Minibinder design against an NAD(P)H-dependent FMN reductase

The target is an NAD(P)H-dependent FMN reductase from Hyphomicrobiales.

Target sequence: MTIDIQPAVRLFGLSGSLRRNSYCRSVLEALQAILPPDVRLALHEPRLPLYSEDEDGEASPHEVRRFRASIAASDGVVIVTPEYNHSLPGALKNALDWASRPLGAAALTGKPVVVISVSPAFTGGVRAQSHLHDVLLAIRARIVAGPQIVIGNIAAKISDGRFVDESSLCFALETIGALLKDVGRGAPAAAAASSHVLEEGAV

Starting binder sequence: MIDFSKLSPEERRVKLTARFLKFLIGDDEAELKKLKRRVRRYLKKRGLPYAREIYRSIFGDDDDDDDDFDDD

Computed backbone of the complex, before any changes:
Amino acid sequence: MTIDIQPAVRLFGLSGSLRRNSYCRSVLEALQAILPPDVRLALHEPRLPLYSEDEDGEASPHEVRRFRASIAASDGVVIVTPEYNHSLPGALKNALDWASRPLGAAALTGKPVVVISVSPAFTGGVRAQSHLHDVLLAIRARIVAGPQIVIGNIAAKISDGRFVDESSLCFALETIGALLKDVGRGAPAAAAASSHVLEEGAV
Amino acid sequence: MIDFSKLSPEERRVKLTARFLKFLIGDDEAELKKLKRRVRRYLKKRGLPYAREIYRSIFGDDDDDDDDFDDD
């Protein structure tokens, strides 16, 4: 029996868009490719049925149960959101409605979260990020302190289907770094694990 | 400073991963020295075309650090 190497840190990466090859997905994929192997960023989309309190419980949809379980198993959540109508997308809000339950035991309550917003506009989705912070506050997620990371003009930062802008990637990575420090996986542990990656880093 | 778009995927990964680790280390000078040594060793072992430029872009133009690349 072969046992896969388990990552030291598991991050739940959530795109706010259902669009295939979205800007949000591109940002998450770029981060996933750069992070050292002991920091696993798993990518998720907010493709869930509309929230209904009547359908929430032991018979809740399978995709909702998997979504909640994946958040619960993670050490932290990274949300990348576009801006639809000055706010977060309806699909993202719906996924957060599911993740805010059960009350008092929700997987997202107390969970460390960082937010990145993206937009083809120069403002980078700052309004969507503000609204999302209010939602996360209501859920009592633990929003990691730090500067807001907004990625404006995102269309110009995509090359060959991949997000390639160095400064935006550096800021996004710093947000991940802040999350890691918040969960107690700061420099000594990360430096030790990542020195092995640099030593082994042939591709 | 070399244009990031000209770097290979491996060179981009190394540059960004090392900057990320530097950010995690912060002001810990002992850990920063360890990171510099490991990045130098990796870049020399791999023989990457832009190794010196990558190193300088992360750690700056410290002449002492640059000399270590020339001592193969």

Every structure and every effect on binding described here is a computed prediction rather than a measurement.

The first trial, K15T, replaces a lysine in the binder's first helix that forms a salt bridge with target E166. In the K15T variant, the predicted interaction with the target is weakened. The variant cannot be placed reliably, plausibly because threonine lacks the charge and reach to pair with E166. K15 stays.

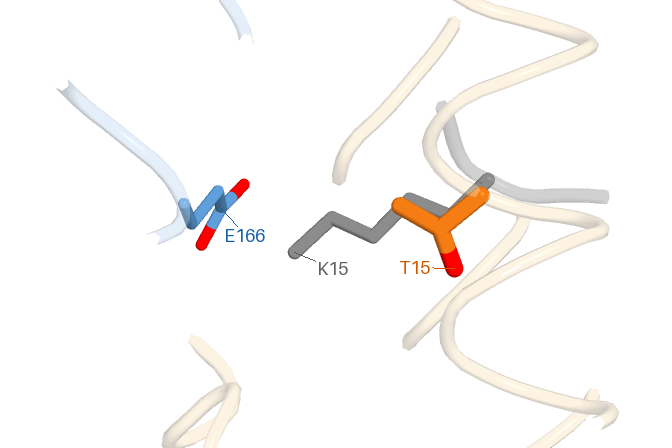
K15T beside target E166, with the old side chain gray, the new one orange and the target blue. Each close-up shows one of several predicted models, with close polar atoms joined by dashes; only those that persist from model to model count as bonds in the text.

R13L changes a first-helix arginine that only grazes target A33 and V197. Its predicted effect is an impairment, so R13 is kept. No dependable binding position emerges, and the arginine's marginal contacts do not explain the loss.

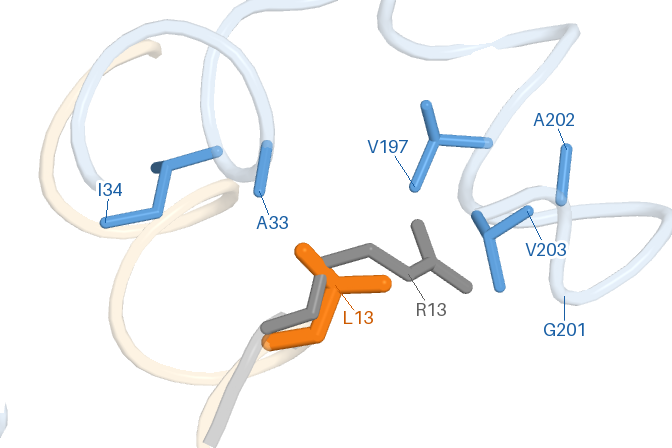
R13L with target A33, I34 and V197.

L16I alters a first-helix leucine resting against target I34, L169 and L173. Following L16I, predicted binding is reduced, and the binder's placement becomes uncertain. Isoleucine is similarly hydrophobic but branches nearer the backbone, which may fit this patch less well. The starting design remains the best so far.

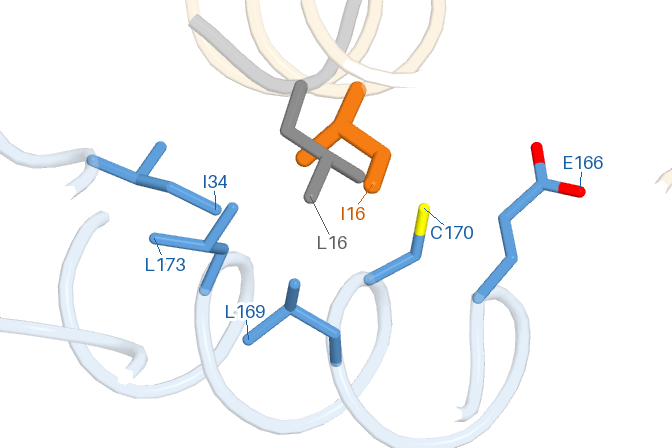
L16I with target I34, L169 and L173.

E31L replaces a second-helix glutamate that brushes target A191. In this variant, the modelled interaction is strengthened. L31 settles against A191, binder L21 moves from target S194 to A193, and binder K34 takes over from R38 in hydrogen bonding to target S195. Removing a charge beside this alanine-rich stretch of the target may be what helps. E31L is carried forward.

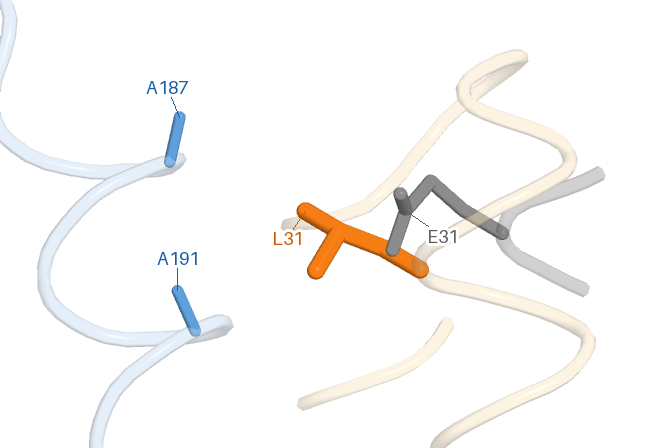
E31L with target A187 and A191.

R38Q changes a second-helix arginine that hydrogen bonds to the backbone of target S194 and S195 and forms a salt bridge with target E199. The prediction is a probable wash. Q38 only skims target L198, and binder K34 loses its bond to S195, suggesting that these polar contacts add little in this design. The mutation is not adopted in this trial.

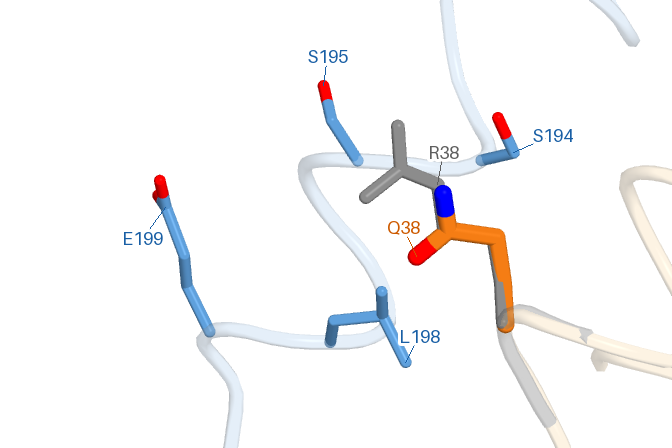
R38Q with target S194, S195, L198 and E199.

T17R replaces a first-helix threonine that hydrogen bonds to the backbone of target I34. Following T17R, computed binding is enhanced. The binder shifts, and R17 bonds to the backbone of target A33, I34, L35, V197 and E199 while lying against I34, P36 and L198. Binder R13 also gains a bond to the backbone of target L198. Arginine's length and multiple hydrogen bond donors probably let it bridge two target segments. T17R joins E31L in the best design so far.

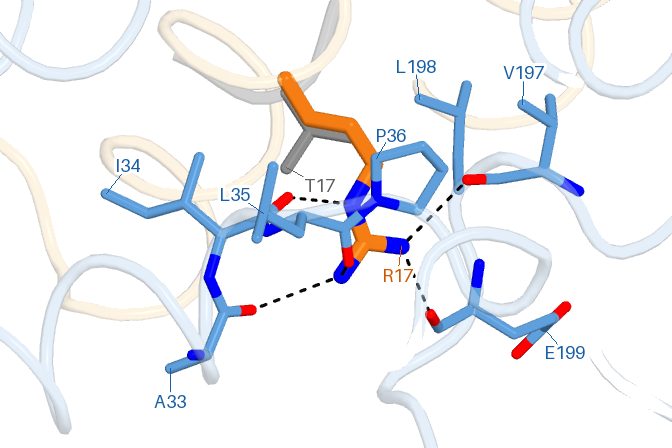
T17R with target A33 to P36 and V197 to E199.

R17V puts valine in place of that bridging arginine. In the R17V variant, the predicted interaction is greatly weakened, and no trustworthy arrangement of the complex is found. A short, nonpolar side chain cannot hydrogen bond to either target segment, which likely accounts for much of the loss. R17 stays.

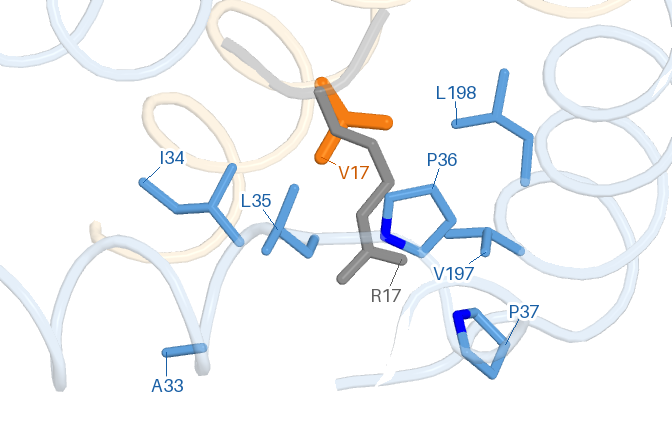
R17V with target A33 to P37, V197 and L198.

L31V shortens the second-helix leucine, which now rests on target A189. The computed result is a probable wash. V31 makes no lasting target contact, binder I25 leaves target A192, and binder F23 gains contact with target E174. This fits the idea that losing the glutamate matters more than leucine's own packing. L31 is retained.

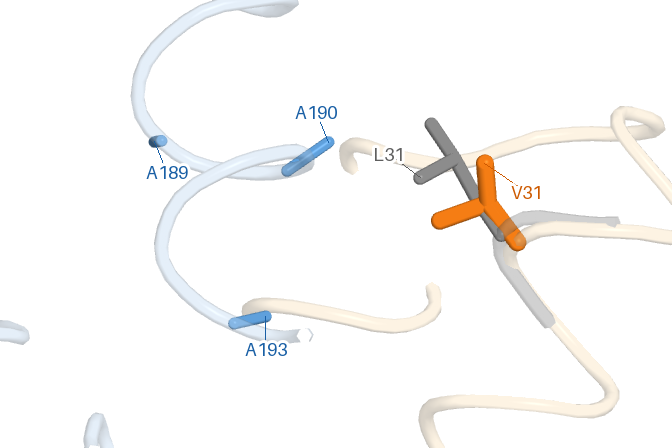
L31V with target A189, A190 and A193.

The next trial combines R38Q and I58V. Binder R38 now bonds to the backbone of target A193 and leans on S195, while I58, in the binder's third helix, has no consistent target contact. Following the pair, predicted binding is enhanced. Q38 keeps the backbone bond and sits against target A193 and S194; V58 stays out of contact. These contacts do not clearly explain the gain, and neither mutation can take the credit, since R38Q was tested alone only before T17R. Both are carried forward.

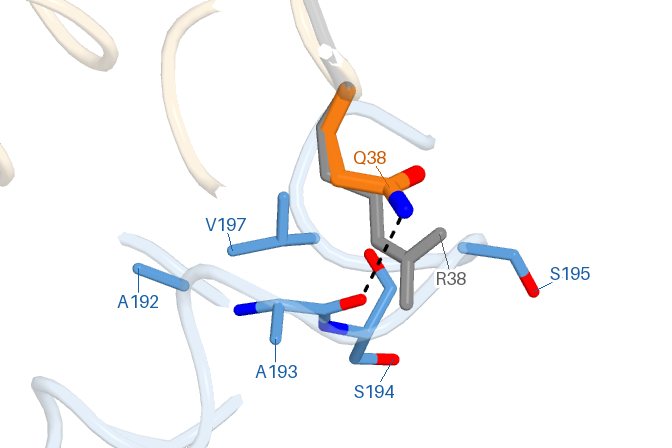
R38Q with target A192 to S195 and V197.

L16Y puts tyrosine where the binder's leucine meets target I34, L169 and L173. In this variant, the modelled interaction is weakened. Y16 keeps I34 and L169, reaches target C170 and hydrogen bonds to E166, but leaves L173. Binder F4 loses target V164 and E166, and binder P9 loses target R162. As with isoleucine, the patch seems to prefer leucine's shape, even over an added hydrogen bond. L16 stays.

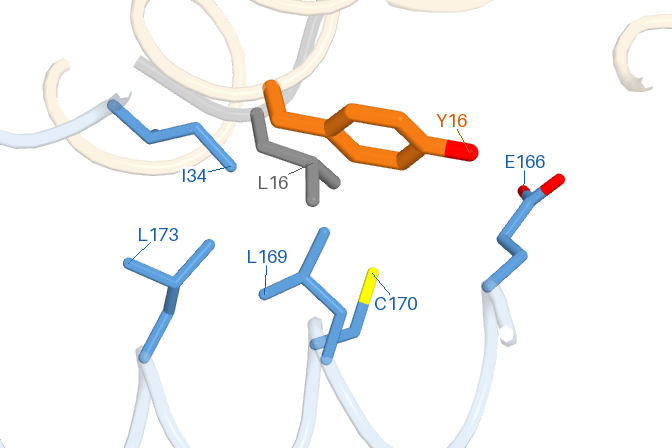
L16Y with target I34, E166, L169, C170 and L173.

R17L substitutes leucine for the arginine bonded to the target backbone around I34 and V197. The predicted effect is an impairment. L17 lies against target P36, V197 and L198 without those hydrogen bonds, the binder shifts, and its F4, P9 and R12 lose contacts at target R162 and V164. Hydrophobic contact apparently replaces only part of what arginine supplies, and R17 is kept.

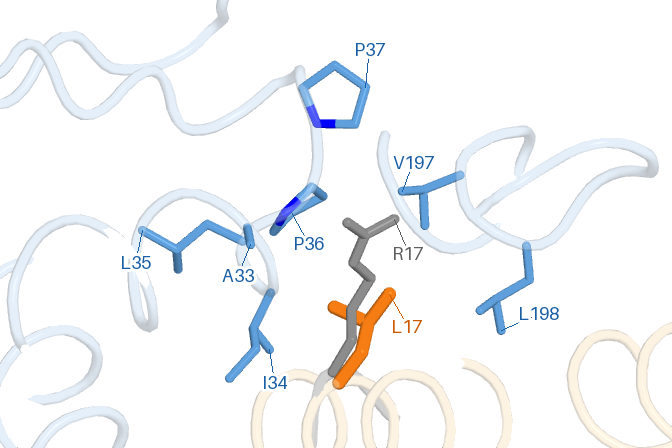
R17L with target I34, P36, V197 and L198.

L24Y enlarges a first-helix leucine that touches target G177 and L180. Following L24Y, predicted binding is essentially unaltered. Y24 contacts target L180, K181 and P188 and bonds to the backbone of R185, but binder F20, L21 and F23 lose packing against target L180, V197 and K181, respectively. The gains and losses may cancel, and L24 remains.

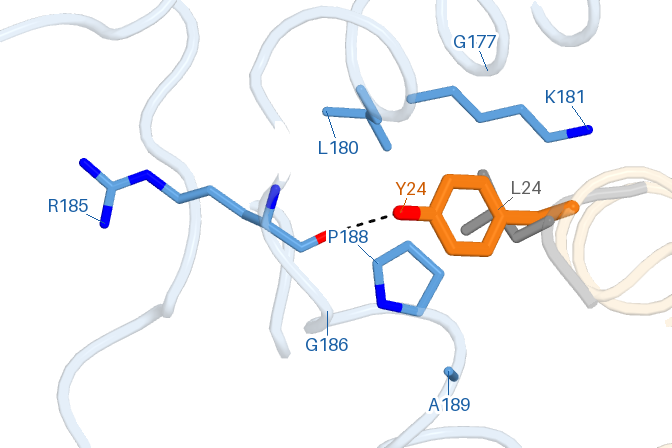
L24Y with target L180, K181, R185 and P188.

L21P changes a first-helix leucine lying against target P36 and V197. In the L21P variant, the computed interaction is sharply weakened, and the binder has no well-defined position. Proline lacks the backbone amide hydrogen that a helix relies on, so it probably distorts the main binding helix as well as removing leucine's packing. The mutation is dropped.

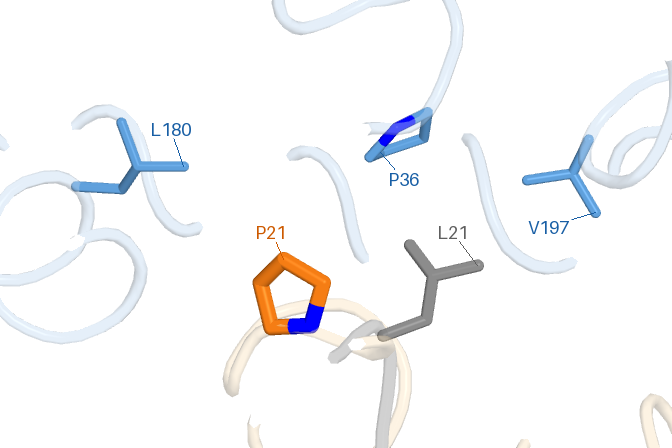
L21P laid onto the earlier design's pose, with target P36, L180 and V197.

R13Y and Y42W are tried together. Binder R13 bonds to the backbone of target L198 and touches E200, while Y42, in the binder's second helix, rests on target L198 and E199. The prediction is a large impairment. Y13 contacts target A33 instead, and W42 lies against L198 and bonds to its backbone. Binder L16 loses target L173, and binder R17 loses its bond to target E199. The bulky rings may unsettle these neighboring contacts, but their effects cannot be separated. Neither is kept.

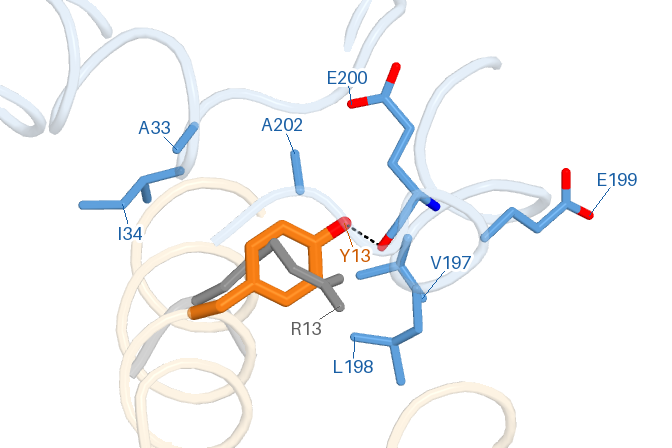
R13Y with target A33, L198, E199 and E200.

L24W places tryptophan where the binder's leucine meets target G177 and L180. Following L24W, modelled binding is about the same. W24 spreads across target V9, D38, V39, L180 and G186 to P188 and bonds to the backbone of R185. The broader contact brings no clear benefit, suggesting, as with tyrosine, that leucine already does enough here. L24 stays.

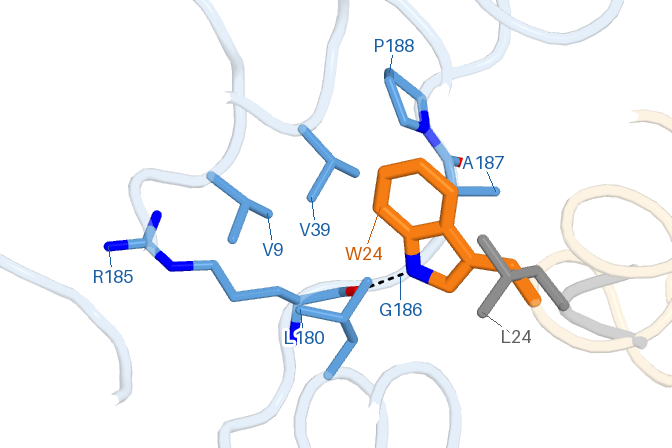
L24W with target V9, V39, L180 and R185 to P188.

R13M replaces the arginine that bonds to the backbone of target L198 and touches E200. In the R13M variant, the predicted interaction is preserved. M13 rests on L198, while binder R17 loses its contacts with target L198 and E199. Charge at position 13 therefore seems dispensable here, and a long, flexible side chain may be what counts. R13M is not carried forward.

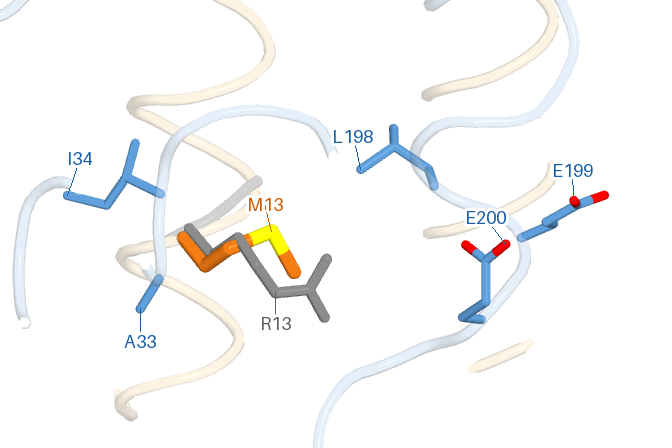
R13M with target L198, E199 and E200.

The best design overall carries T17R, E31L, R38Q and I58V. Its predicted binding is far better than that of the starting design, and its interface is modelled with confidence.

Final binder sequence: MIDFSKLSPEERRVKLRARFLKFLIGDDEALLKKLKRQVRRYLKKRGLPYAREIYRSVFGDDDDDDDDFDDD

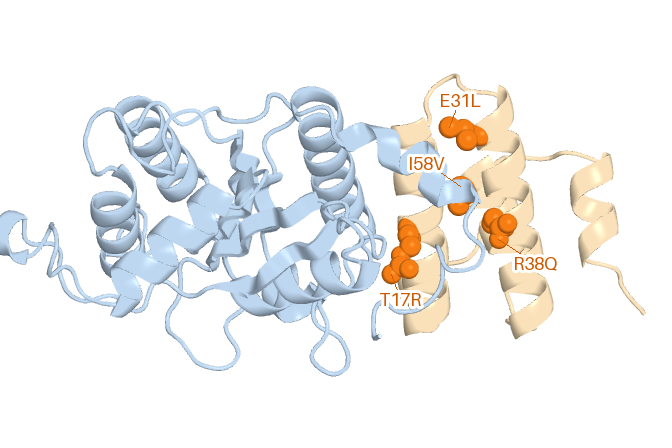
The final complex, with the target pale blue, the binder pale orange and the side chains that differ from the start as orange spheres.

The predictions favor a binder whose first helix carries most of the interface. They favor arginine at 17 to bridge the target backbone at A33 to L35 and at V197 and E199, leucine at 16 to fit target I34, L169 and L173, and lysine at 15 to pair with target E166. Binder L21 covers target P36 and V197, and binder F20, never varied, occupies a hydrophobic patch around target L35, L173 and L180. Leucine suffices at binder position 24, though aromatic rings are tolerated, and position 13 accepts arginine or methionine.

On the binder's second helix, the predictions favor a nonpolar residue over glutamate at 31, near the target's alanine-rich stretch. Glutamine at 38 bonds to the target backbone, but is part of a predicted gain only alongside I58V. The changes to avoid are proline at 21, valine or leucine at 17, isoleucine or tyrosine at 16, threonine at 15, leucine at 13, and R13Y combined with Y42W.